The target is a putative HicB family RNase H-like nuclease from Bacillota, possibly just one domain of it.

Target sequence: MRALMEKNLEYYLGLEYTMVIRHVMEDTGNYYYGKYVELEGCQSTADTIEELIKNLEEVKQDHIEIKLEFGDPIPEPRELPSGNIMLRMPKTLHRDLIDNAEREGVSLNQYILYKLSGKAK

Starting minibinder sequence: MSTEQLRRLARGALAYAQAFGRNAIKATRDRDKRPEYAAIAERVIERMERLIEEGTDEGYREAEEIALRLQEAIDDPDKVIDVFIELAAEQ

Every structure and every effect on binding described here was computed, and none was measured.

The first variant, R11A/A15V/R29I, was predicted to diminish binding. In the starting binder, Arg11 and Ala15 of the first helix lay against target Phe70, and Ala15 also met Ile66. The binder's loop residue Arg29 formed a salt bridge with target Glu26 and rested on Tyr31. Isoleucine cannot supply that charge, but the variant could not be placed reliably on the target, so the cause remained uncertain. The starting design stayed as the current lead.

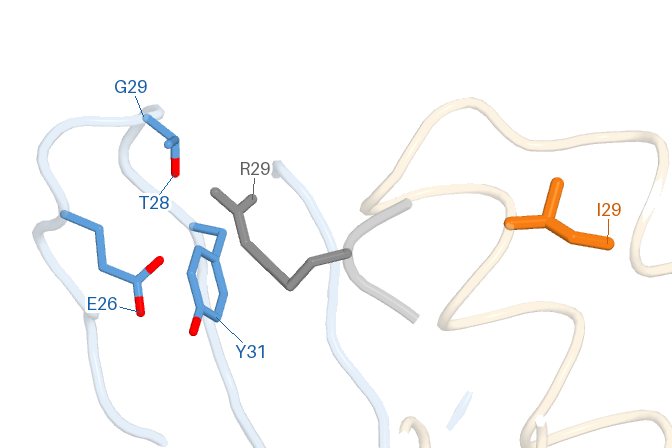
R29I near target Glu26, Thr28, Gly29 and Tyr31, with the variant laid onto the earlier pose (old side chain gray, new one orange, target residues blue). Here and below, any dashes link polar atoms that lie close in one sampled model; only those that persist from model to model count as bonds in the text.

R8F/K33R was predicted to boost binding and became the current lead. Binder Arg8 had only grazed target Phe70, whereas Phe8 packed against it, a natural pairing of aromatic rings. Position 33, in the second helix, made no lasting contact as either residue. Binder Asn23 also gained a hydrogen bond to the backbone of target Gln43. The ring packing offered a plausible explanation, although the edits were not tested apart.

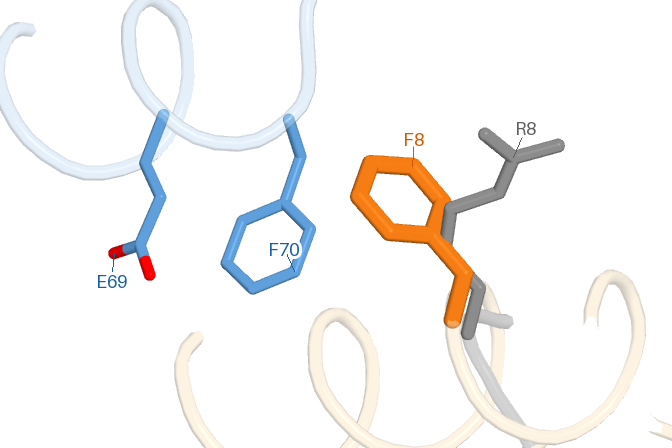
R8F beside target Glu69 and Phe70.

With A15I/N23L/R31K, predicted binding diminished sharply, and the edits were dropped. In the current lead, Ala15 sat against target Ile66, Asn23 touched Val59 and hydrogen-bonded to the backbone of Gly41 and Gln43, and binder Arg31 paired with target Asp47. Leucine has no side-chain group for such hydrogen bonds, and isoleucine needs more room than alanine. Without a dependable model of the complex, however, no single edit could be blamed.

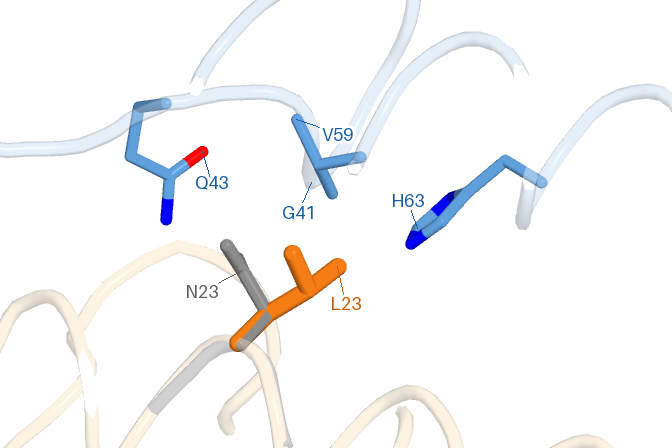
N23L near target Gly41, Gln43, Val59 and His63, with the variant laid onto the earlier pose.

The conservative pair R22K/T28S boosted predicted binding, and both edits were carried forward. Lys22, in the binder's first helix, kept the salt bridge that arginine had made with target Asp62. Neither threonine nor serine at loop position 28 engaged the target consistently. The contacts did not explain the gain.

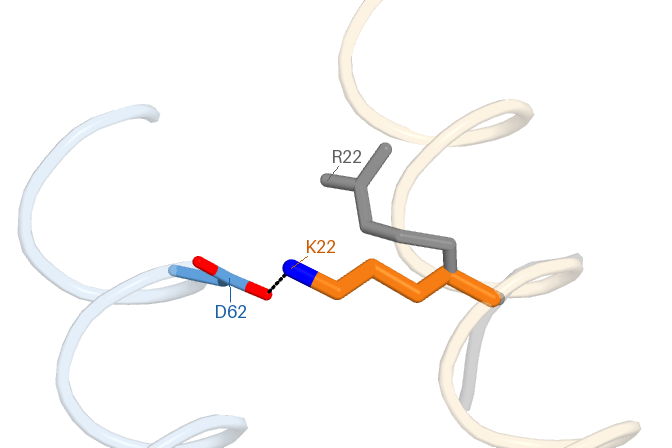
R22K next to target Asp62.

A large drop in binding was predicted for K26G/K79R, which was set aside. Binder Lys26 had lain along target Asn55 and formed a salt bridge with Glu58. Glycine gave up both and hydrogen-bonded through its backbone to target Thr45, while binder Asn23 traded its bond to the Gln43 backbone for one to His63. Position 79, in the fourth helix, had no stable contact before or after. Losing the charge pair may have mattered, though the edits came together.

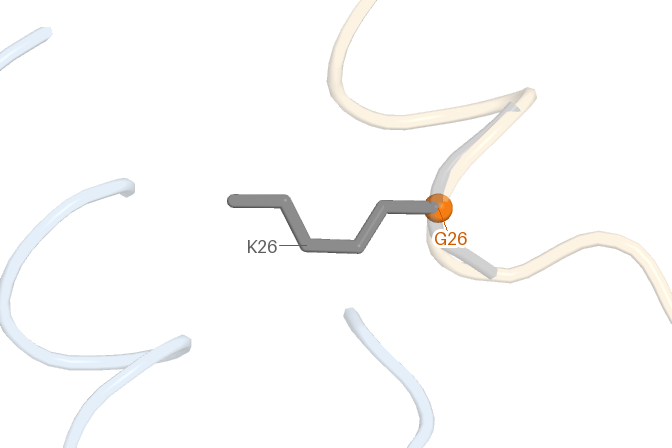
K26G, with the old binder laid onto the new pose and no target residue close enough to be drawn.

Q5E/A19V/D75N was predicted to boost binding, making it the current lead. Binder Ala19 had scarcely reached target Ile66, but the larger Val19 packed against Asp62, His63 and Ile66. In a binder loop, Asp75 had placed a negative charge near target Glu40. Neutral Asn75 removed that likely repulsion, rested on Glu40 and hydrogen-bonded to the Gly41 backbone. Position 5 made no steady contact. Elsewhere, binder Phe20 met target His63, while Arg11 lost a salt bridge to target Glu69 and Asn23 its bond to the Gln43 backbone. Fuller packing and charge relief could both have contributed.

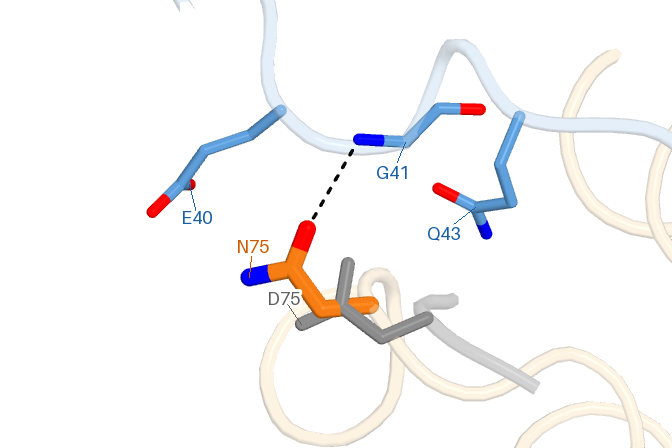
D75N alongside target Glu40, Gly41 and Gln43.

K22F/K26R/R29I was predicted to diminish binding greatly and was not kept. Binder Lys22, Lys26 and Arg29 had formed salt bridges with target Asp62, Glu58 and Glu26, respectively, and Arg29 had also packed against and hydrogen-bonded to Tyr31. Only position 26 remained positive. Hydrophobic side chains would seem poor partners for this acidic surface, but no trustworthy bound structure emerged to test that idea.

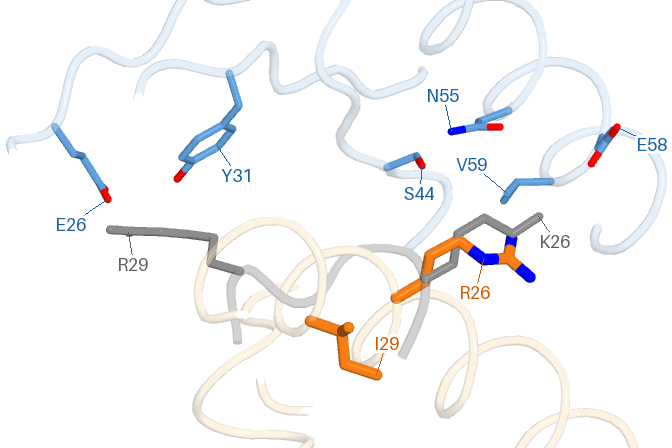
K26R and R29I with target Glu26, Tyr31, Ser44, Asn55, Glu58 and Val59.

For A15V/R31E, the prediction was diminished binding, so the current lead stood. Binder Val15 touched both Ile66 and Phe70 of the target, where alanine in this lead had touched only Phe70. In the second helix, however, Glu31 replaced the salt bridge from Arg31 to target Asp47 with neighbouring negative charges. Repulsion was a reasonable suspect, but valine could not be cleared, since the earlier variants that enlarged position 15 had also fared poorly.

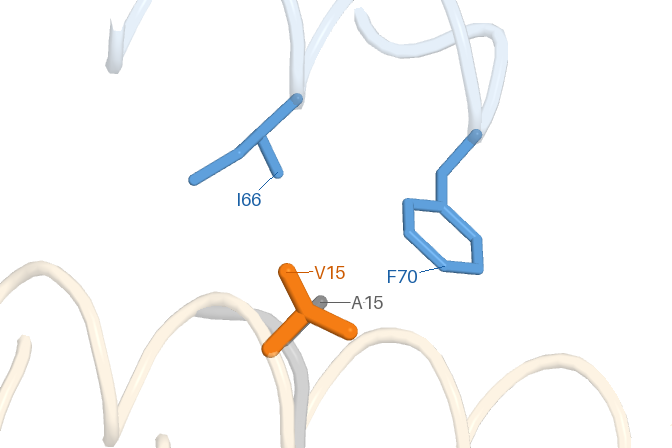
A15V against target Ile66 and Phe70.

Y16F/R29K diminished predicted binding by a wide margin and was discarded. Binder Tyr16 had packed on target Ile66 and Lys67 and hydrogen-bonded to Asp72. Lacking the hydroxyl, Phe16 merely brushed Ile66. Lys29 retained a positive charge, yet lost arginine's salt bridge to target Glu26 and its hydrogen bond to Tyr31, hardly reaching that ring. Contacts shifted elsewhere too, with binder Asn75 releasing the target's Gly41 backbone. Similar side chains evidently need not reproduce the same interactions, although either edit could have driven the loss.

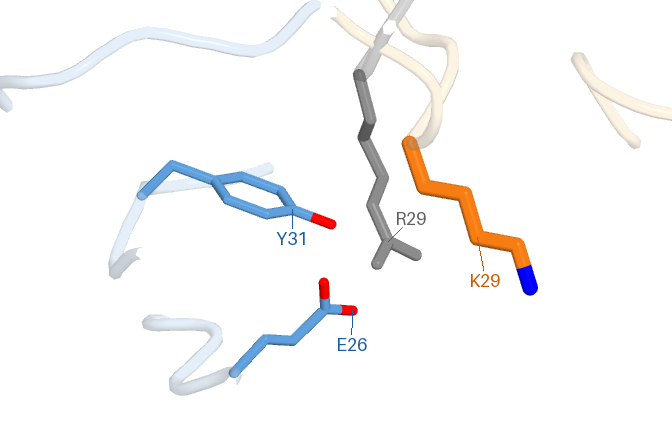
R29K near target Glu26 and Tyr31.

F8Y left predicted binding essentially unchanged. Binder Tyr8 preserved the packing on target Phe70 and added a hydrogen bond to that residue's backbone. The new bond may only have repaid the cost of taking water away from the polar groups involved. The current lead kept Phe8.

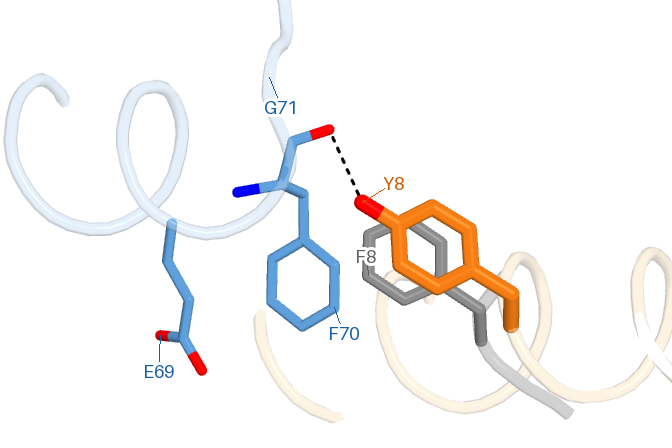
F8Y with target Glu69, Phe70 and Gly71.

On its own, G12R was predicted to boost binding, and it joined the current lead. Gly12, in the binder's first helix, had made only glancing contact with target Phe70. Arg12 packed against Phe70 and Asp72 and formed a salt bridge with the latter. Arginine probably suited this spot because its long side chain could lie along the ring while delivering a positive charge to the acid. It also favors a helix more than glycine does.

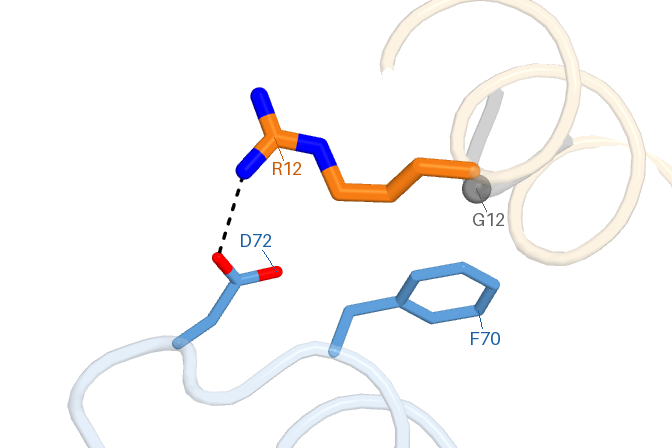
G12R beside target Phe70 and Asp72.

Tested alone, K26G was predicted to diminish binding and was rejected. Once more, the binder exchanged its contact with target Asn55 and salt bridge to Glu58 for backbone hydrogen bonding to Thr45. Binder Ala27 lost its own bond to Thr45, and Arg29 stopped packing on target Tyr31 and Thr45. New contacts from binder Tyr16, Val19 and Ala27 apparently did not compensate. This isolated the value of Lys26, which may both supply charge and keep the end of the helix in position.

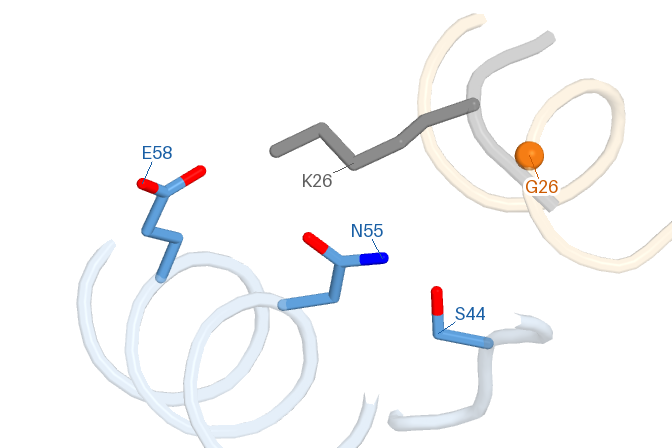
K26G near target Ser44, Asn55 and Glu58.

Predicted binding also diminished with R11L/K26G, leaving the current lead in place. Binder position 11 only skimmed target Phe70, whether arginine or leucine, so the hydrophobic replacement added no real packing. Gly26 again lost target Asn55 and Glu58, with the same surrounding rearrangement as before. The glycine edit was probably enough to account for the result.

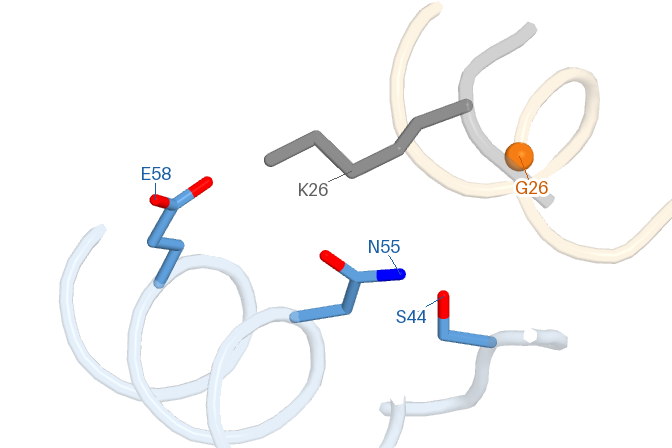
K26G with target Ser44, Asn55 and Glu58.

K26G/R29S was likewise predicted to diminish binding and was not adopted. In the current lead, binder Arg29 lay on target Tyr31 and Thr45, and its salt bridge now went to Asp47. The short Ser29 made only faint contact with target Glu26 and Tyr31, although binder Arg31 picked up contact with that ring. Gly26 repeated its switch to Thr45, and binder Asn75 lost its bond to the Gly41 backbone. Since K26G was unfavorable alone, serine's share was unclear.

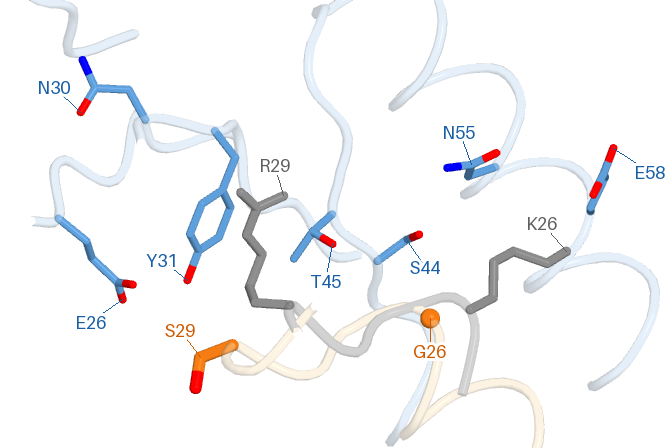
K26G and R29S among target Glu26, Asn30, Tyr31, Ser44, Thr45, Asn55 and Glu58.

The single edit N23S diminished predicted binding, so asparagine was retained. Binder Asn23 had packed on target Val59, whereas serine hydrogen-bonded to the backbone of Gly41 and Gln43. Binder Val19 gained packing on the target helix, but Lys26 lost target Asn55, Ala27 its bond to Thr45, and Arg29 its packing on Tyr31. The smaller residue may have let the helix settle differently, gaining local hydrogen bonds at its neighbours' expense.

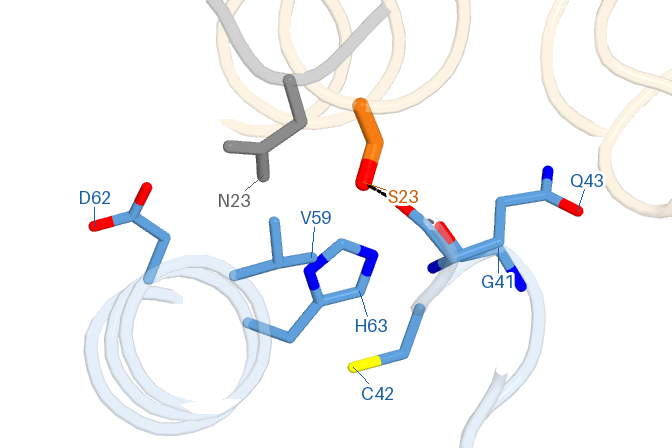
N23S surrounded by target Gly41, Cys42, Gln43, Val59, Asp62 and His63.

N23S/I25T/K26G was predicted to diminish binding, and the current lead was unchanged. Binder Ser23 bonded to the backbone of target Gly41 instead of packing on Val59, and Gly26 again traded Asn55 and Glu58 for Thr45. Position 25 had no persistent contact as isoleucine or threonine. Binder Ala27 and Arg29 lost contacts much as before, so combining two individually unfavorable edits appeared to rescue neither.

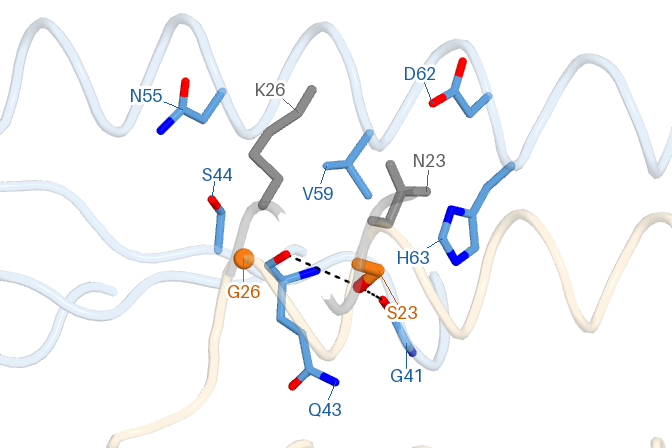
N23S and K26G with target Gly41, Gln43, Ser44, Asn55, Val59, Asp62 and His63.

The best design overall carried Q5E/R8F/G12R/A19V/R22K/T28S/K33R/D75N. It was predicted to bind far better than the starting design, with a confidently modelled interface.

Final minibinder sequence: MSTEELRFLARRALAYAQVFGKNAIKASRDRDRRPEYAAIAERVIERMERLIEEGTDEGYREAEEIALRLQEAINDPDKVIDVFIELAAEQ

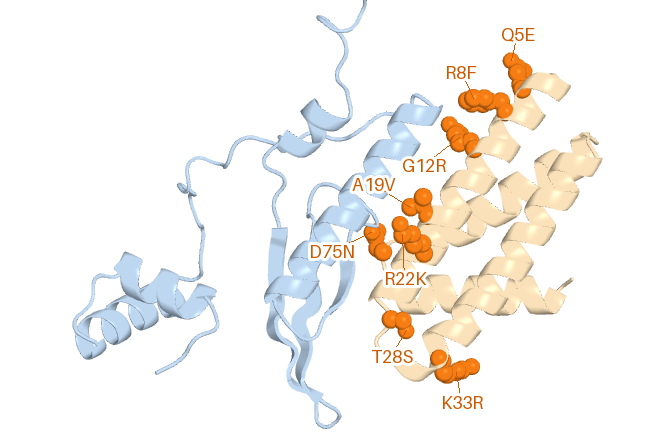
The whole final complex, with the target pale blue, the binder pale orange and the side chains that differ from the start as orange spheres.

For this target, the predictions favored a binder whose first helix covered Ile66 and Phe70 while offering positive charges to the nearby acids. That meant an aromatic ring at binder position 8, arginine at 12, a small alanine at 15, and tyrosine at 16 to hydrogen-bond with target Asp72. Farther along, they favored lysines at 22 and 26 for target Asp62 and Glu58, asparagine at 23 against Val59, and arginines at 29 and 31 near Tyr31 and Asp47. Binder Ala27 and Ile74 held the target strand through backbone hydrogen bonds to Thr45 and Gln43, Pro77 packed on Gln43, and neutral Asn75 suited Glu40. Val19 arrived in a favorable variant but was not among the final design's main contacts.

Single edits gave the firmest guidance, favoring Arg12 over glycine, Lys26 over glycine and Asn23 over serine. On the weaker evidence of combined edits, the predictions argued against enlarging position 15, removing the Tyr16 hydroxyl, replacing Arg29, or facing target Glu40 or Asp47 with another acid. They also gave no reason to trade established packing or a salt bridge for a new hydrogen bond to the target's backbone.